# Side-chain replacements in a nanobody designed against a DUF3109 family protein

The target was a DUF3109 family protein from Bacteroidota.

Target sequence: MIILNNTILSDDIRDEHFVCDLHKCKGACCVEGDLGAPLEEAELKEVVAAYPAVAPYLSEEGKKAIEEQGLYILDEEGDWSTPTIGNRECAYATYDAKGMLKCAFEQAYRDGKTGWMKPLSCHLYPIRITKYDEYEALNYDRWSICADACTLGSSLQVPIYKFLKEPLIRKYGQVWYDELVREIES

Starting nanobody, numbered sequentially rather than by an antibody scheme: QVQLQESGGGLVQAGGSLRLSCTTSGRTFILSVMSWFRQAPGEEREFVGAIRRSDGSTDYADSVKGRFTISRDNAKNTFYLQMNSLKTEDTAVYYCAAAYAARPRVEGIYAYWGQGTQVTVSS

Backbone model:
Amino acid sequence: MIILNNTILSDDIRDEHFVCDLHKCKGACCVEGDLGAPLEEAELKEVVAAYPAVAPYLSEEGKKAIEEQGLYILDEEGDWSTPTIGNRECAYATYDAKGMLKCAFEQAYRDGKTGWMKPLSCHLYPIRITKYDEYEALNYDRWSICADACTLGSSLQVPIYKFLKEPLIRKYGQVWYDELVREIES
Amino acid sequence: QVQLQESGGGLVQAGGSLRLSCTTSGRTFILSVMSWFRQAPGEEREFVGAIRRSDGSTDYADSVKGRFTISRDNAKNTFYLQMNSLKTEDTAVYYCAAAYAARPRVEGIYAYWGQGTQVTVSS
């Protein structure tokens, strides 16, 4: 357990290895879940603002799912997420000409059409954040569909906290990340 | 930005009818659900009914089923609540609301709310 300000991190984030290799998994984590991407409440306005620019990137099935379910959904537990196509893949998932899975939010962002890249949860995966009243807990989500990423991470000696440097800084800031590295590597 | 404006409230005798209107403006083409809620003095706001954009299907609270009907006029960007066989317990401020998510009975999904219109049903 690593305690840093108001965050508590699983030792797995220090000790386990993970490198996402889209060539091997082809974005399988976006299609094999039975729920859409988790959204923080503050992100709902970003989804709404981005949608006009994102819509041209969507598959026809994704557009239909969004028309039927809305831009985002609220589940029975009170958690926000993106809608899904047939309870399998995220409605914002798309495919390029080579069959590689892409995120429509991220495509629009990289084309300069939007200022918001994609849901933070997707950027932080496989780290999952649980909010409590006084702190947030960061855990490693061991999902069998990502086994190749663990194998590649181990072979390259890339721990999770280094692989996910960018989204960790996005969530908690540069100062927090520098202190995390100091705590782990001291 | 989306704006909602209710109209058509007023005083009506029990057993009478009243039609409320909700006019929408702004970028409304991606709204998933339009709904009516009401709040009586000293009570929490409660769901009355909703209409889904995708197929026009409607959902009503049990207390108003058979008496209230929601409809829309897309040419006028207007949604209606037709209230028939009104009862004194229907007295409330009525609110129009709109959401990007399709879970109409949950108040928390609604991104936009109107100002409310008073309906008073006298005996």

All structures and outcomes were computed, and none was confirmed by experiment.

## CDR2 beside the target's Glu67 and Glu68

The first variant, p.Ser54Asp, replaced a binder serine that only grazed the target's helical residues Glu67 and Glu68. The prediction was a probable impairment relative to the starting design, which remained the incumbent (the best design so far). No reliable bound arrangement emerged, although repulsion between aspartate and the glutamates may have contributed.

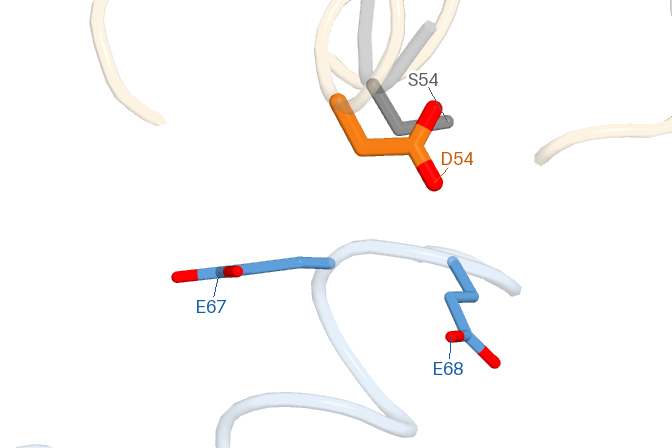
The p.Ser54Asp site, with the old side chain in gray, the new one in orange, and target residues Glu67 and Glu68 in blue. Throughout, dashed lines are the polar contacts of just the one model drawn; the discussion ignores those that don't recur across predictions.

In p.Ser54Arg, the same serine gave way to a positive side chain. This binder was predicted to engage the target less tightly than the incumbent, and its placement was also uncertain. Since both charges fared worse, serine's small size may have mattered more than electrostatics.

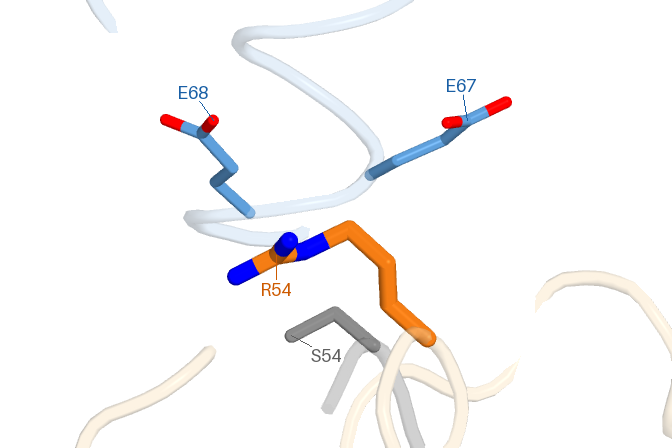
The p.Ser54Arg replacement beside target Glu67 and Glu68.

## CDR3 along the target's Leu71 to Leu74

The p.Tyr100Asn replacement altered a CDR3 tyrosine that lay against target Val48, Leu71 and Tyr72 and shared a main-chain hydrogen bond with Leu71. In the predictions, it underperformed the incumbent. The complex could not be modelled with confidence, but a short, polar amide would be expected to cover this hydrophobic patch poorly.

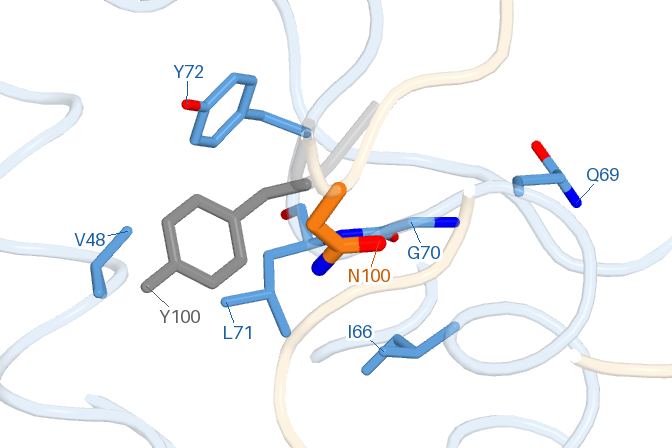
The p.Tyr100Asn variant laid onto the earlier design's pose, among target residues including Val48, Leu71 and Tyr72.

With p.Tyr100Leu, an aliphatic side chain replaced the ring facing that patch. The target was expected to be bound worse than by the incumbent. No dependable contacts could be assigned, but the result suggested that hydrophobicity alone did not substitute for tyrosine's reach and flat surface.

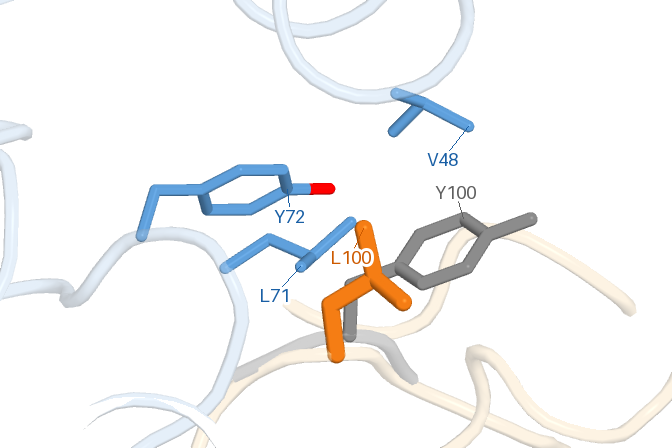
The p.Tyr100Leu variant superposed on the earlier design's pose, with target Val48, Leu71 and Tyr72.

Farther along CDR3, p.Val106Ala shortened a valine in marginal contact with Leu74, on a target strand. Affinity was estimated to be lower than the incumbent's, and the binding geometry was unresolved. So faint a contact did not readily explain the loss; valine may have helped to shape its own loop.

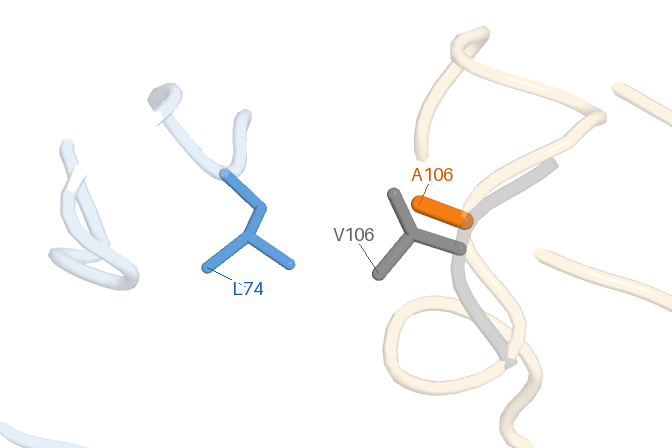
The p.Val106Ala replacement near target Leu74.

## CDR1 against the target's Tyr51

The p.Ile30Leu replacement exchanged a CDR1 isoleucine, which rested on target Tyr51 and Leu71, for its isomer. The computed effect was a probable improvement, and this variant became the incumbent. Leu30 met target Tyr51 and Pro52, both helical. Moving the branch point one carbon outward plausibly gave a better fit to these two rings without adding bulk.

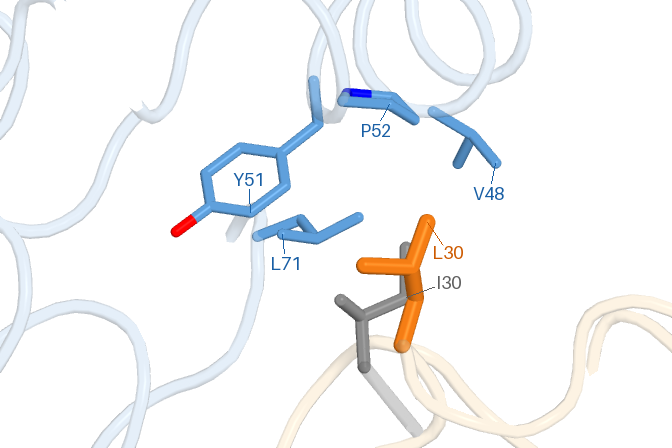
The p.Ile30Leu replacement with target Val48, Tyr51, Pro52 and Leu71.

## CDR3 across the target's helices, loop and strands

On the Leu30 background, p.Tyr100Val removed the ring that contacted target Val48, Leu71 and Tyr72. The resulting binder was modelled as engaging the target far less tightly than the incumbent. It had no well-defined placement, and valine was probably too short to span the patch.

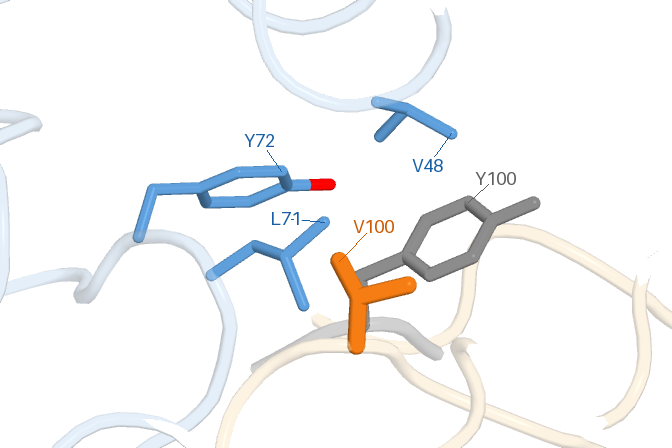
The p.Tyr100Val replacement with target Val48, Leu71 and Tyr72.

The p.Arg103Val variant changed a binder arginine that hydrogen-bonded to the backbone of target Leu74 and Asp75. It ranked below the incumbent in predicted binding. Val103 merely brushed Leu74, and the likely cost was the loss of a long side chain able to donate hydrogen bonds to the strand.

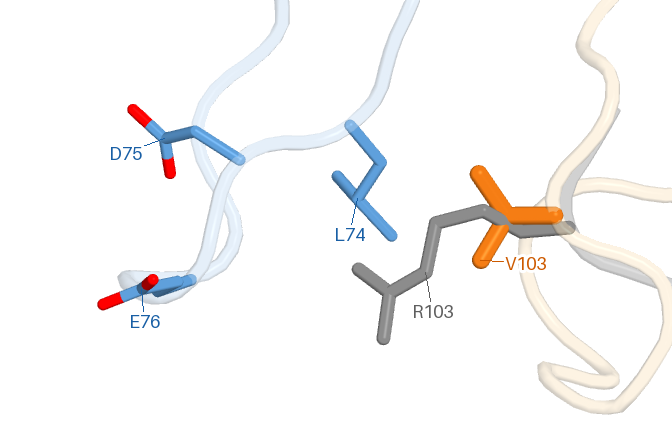
The p.Arg103Val replacement alongside target Leu74, Asp75 and Glu76.

In p.Ala102His, the binder residue replaced was an alanine that sat against target Gln69 and formed a main-chain hydrogen bond with it. The target was predicted to be bound about as well as by the incumbent, and the change was not kept. His102 made only glancing contact with target Glu68 and Gln69. The contacts did not explain why this cost so little.

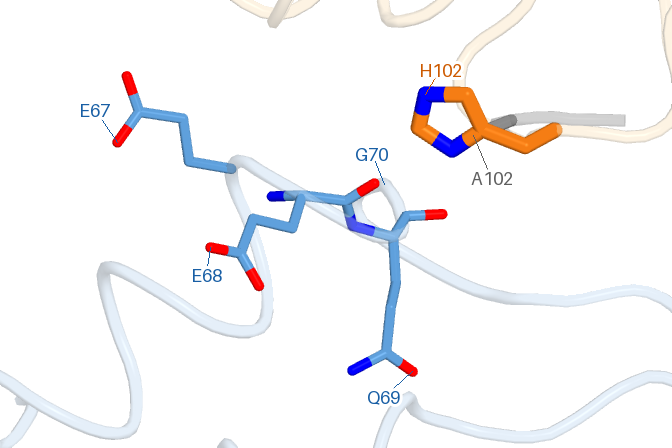
The p.Ala102His replacement with target Glu67, Glu68, Gln69 and Gly70.

The p.Ala102Val replacement gave that same alanine, next to target Gln69, two additional methyl groups. Estimated affinity was higher than the incumbent's, and Val102 was carried forward with Leu30. Valine still nestled against Gln69, although the main-chain hydrogen bond was no longer seen. A compact, branched side chain may have filled the space better than alanine or the larger histidine, and neither variant suggested that the bond was essential.

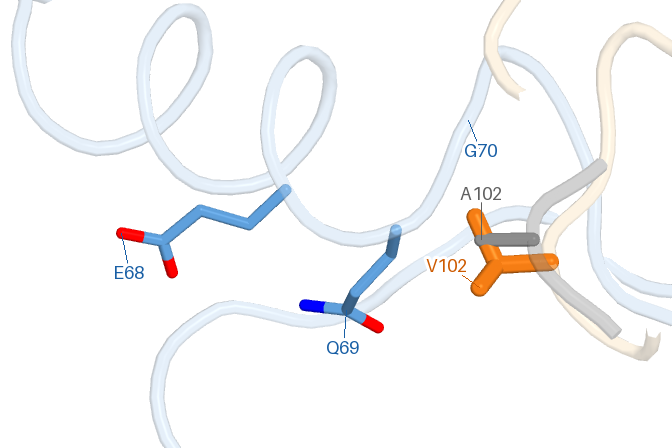
The p.Ala102Val replacement with target Glu68, Gln69 and Gly70.

Next, p.Gly108Arg placed a long, charged side chain at a CDR3 glycine that scarcely reached target Trp80. The prediction was a probable improvement, and Arg108 joined Leu30 and Val102 in the incumbent. It formed a salt bridge with target Glu41, lay against Leu74 and Trp80, and hydrogen-bonded to the backbone of Gly78. Arginine's hydrocarbon stem and cationic tip appeared to suit this partly nonpolar, partly acidic surface, outweighing the loss of packing between binder Arg103 and target Glu76.

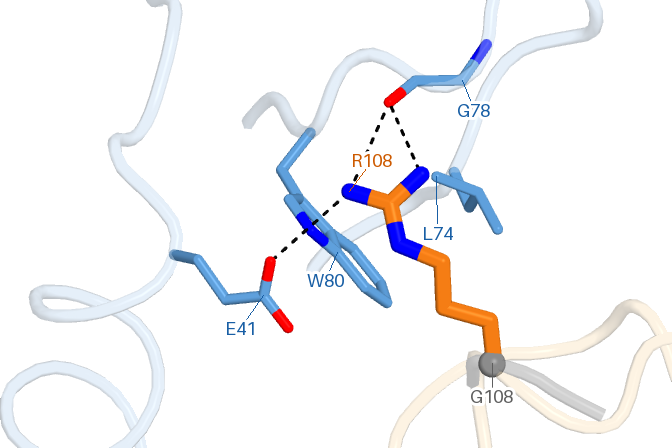
The p.Gly108Arg replacement with target Glu41, Leu74, Gly78 and Trp80.

On this background, p.Tyr100Ile substituted a β-branched residue for the tyrosine, which still covered target Val48, Leu71 and Tyr72. This binder was predicted to hold the target far less tightly than the incumbent. No trustworthy complex was obtained; as with leucine and valine, an aliphatic group seemed unable to reproduce the ring's fit.

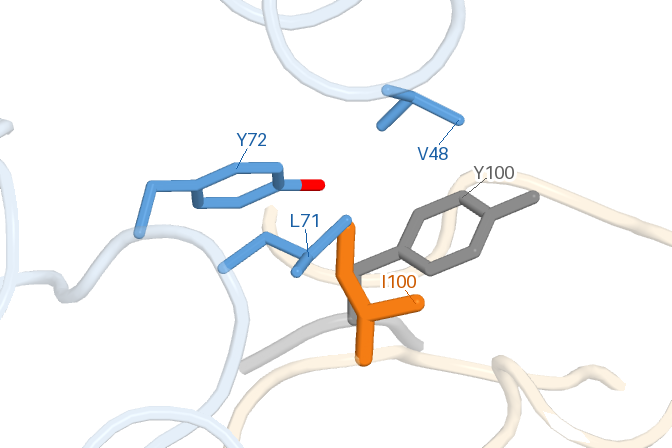
The p.Tyr100Ile replacement with target Val48, Leu71 and Tyr72.

The p.Tyr100Arg variant presented a longer, flexible side chain to the same three target residues. Its computed standing was far below the incumbent's. Its contacts could not be established, but burying a charge in a hydrophobic patch would probably have carried a heavy desolvation cost.

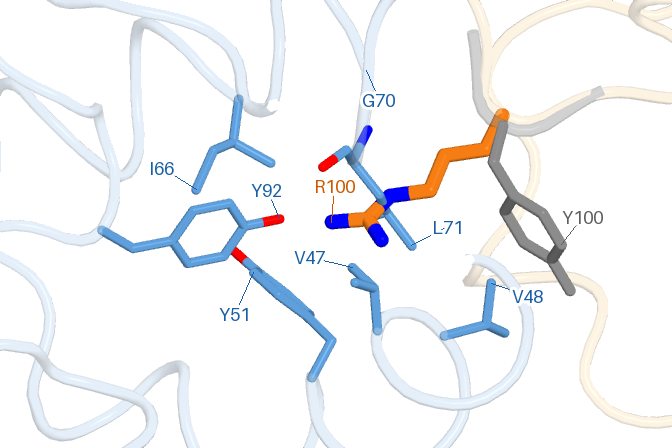
The p.Tyr100Arg variant laid onto the earlier design's pose, among target residues including Val48, Tyr51, Ile66 and Leu71.

## CDR1 near Pro52 and CDR3 near Leu71 of the target

In CDR1, p.Arg27Pro replaced an arginine that lightly touched target Pro52. The target was expected to be bound about as well as by the incumbent, which was retained. Pro27 made no persistent target contact, suggesting that the arginine had contributed little and that the loop tolerated a more constrained backbone.

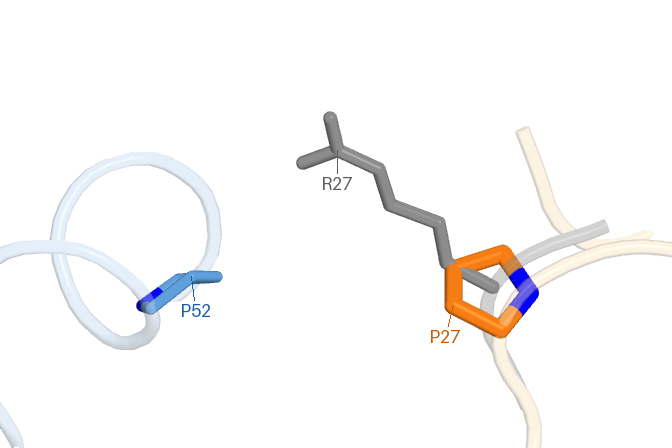
The p.Arg27Pro replacement near target Pro52.

The p.Tyr100Val replacement was then repeated with Val102 and Arg108 present, again removing the ring from target Val48, Leu71 and Tyr72. Affinity was estimated to be lower than the incumbent's, though by less than before, and tyrosine stayed. Val100 preserved the main-chain hydrogen bond to Leu71 and the contacts with Leu71 and Tyr72, but did not reach Val48. Val102 and Arg108 together may have held the binder in place, while the missing Val48 contact plausibly explained the deficit.

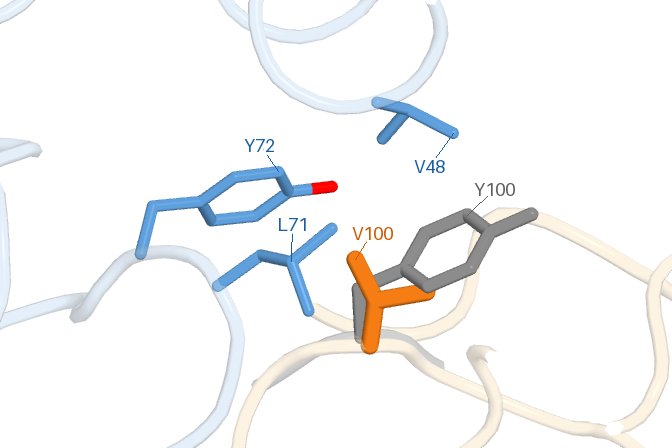
Close-up of p.Tyr100Val with target Val48, Leu71 and Tyr72.

The p.Arg27Glu replacement reversed the charge of the binder residue skimming target Pro52. The predicted effect was probably neutral, and the incumbent stood. Like proline, Glu27 had no lasting contact with the target, consistent with a position peripheral to the interface.

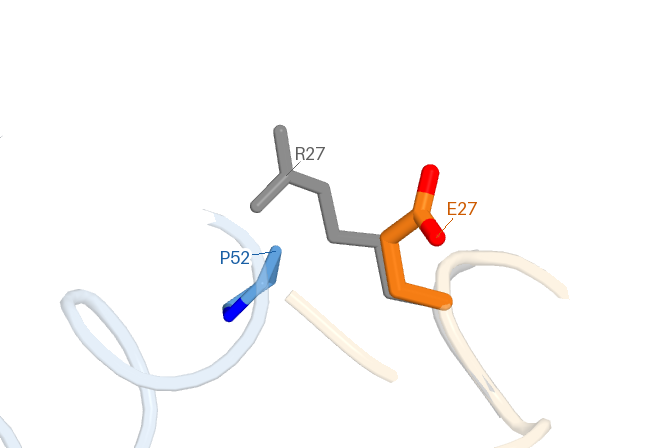
The p.Arg27Glu replacement near target Pro52.

## The whole interface

The best design carried p.Ile30Leu/p.Ala102Val/p.Gly108Arg. Its predicted binding was far better than that of the starting design, and its interface was modelled with confidence.

Final sequence: QVQLQESGGGLVQAGGSLRLSCTTSGRTFLLSVMSWFRQAPGEEREFVGAIRRSDGSTDYADSVKGRFTISRDNAKNTFYLQMNSLKTEDTAVYYCAAAYAVRPRVERIYAYWGQGTQVTVSS

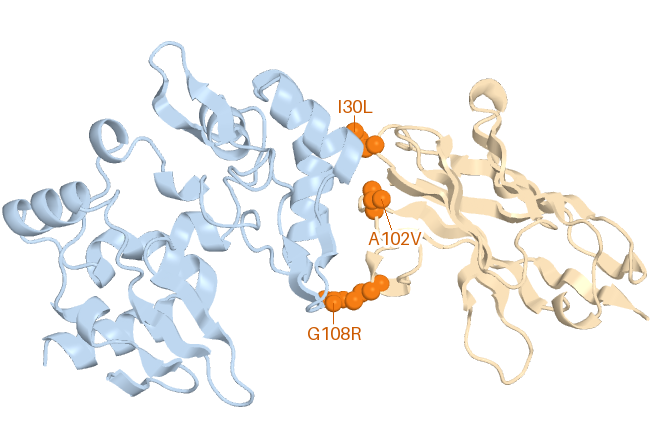
The whole final complex, with the target in pale blue, the binder in pale orange, and the side chains differing from the start as orange spheres.

The predictions favored an interface carried mainly by CDR3, with binder Tyr100 spanning target Val48, Leu71 and Tyr72. A large aromatic side chain appeared necessary there, although no other aromatic residue was tried. They also favored arginine at binder position 108, bridging to target Glu41 while lying on Leu74 and Trp80, and at 103, reaching the backbone of target Asp75. Modest hydrophobic residues were preferred at two other binder positions: valine at 102, against target Gln69, and leucine at 30, which in the final model touched target Tyr51, Pro52 and Leu71.

Three binder residues that were never varied completed the modelled interface. Arg52 hydrogen-bonded to the backbone of target Glu68, Ala101 met target Tyr72, and Ile109 rested on target Leu74 and Trp80.

On the binder, the predictions disfavored aliphatic, small polar or cationic substitutes for Tyr100, shortening of Arg103 or Val106, and larger, charged residues in place of Ser54. Position 27 tolerated both replacements but gained from neither. Overall, they favored side chains matched in shape to the target's hydrophobic patches, with added charge where it could reach a specific partner.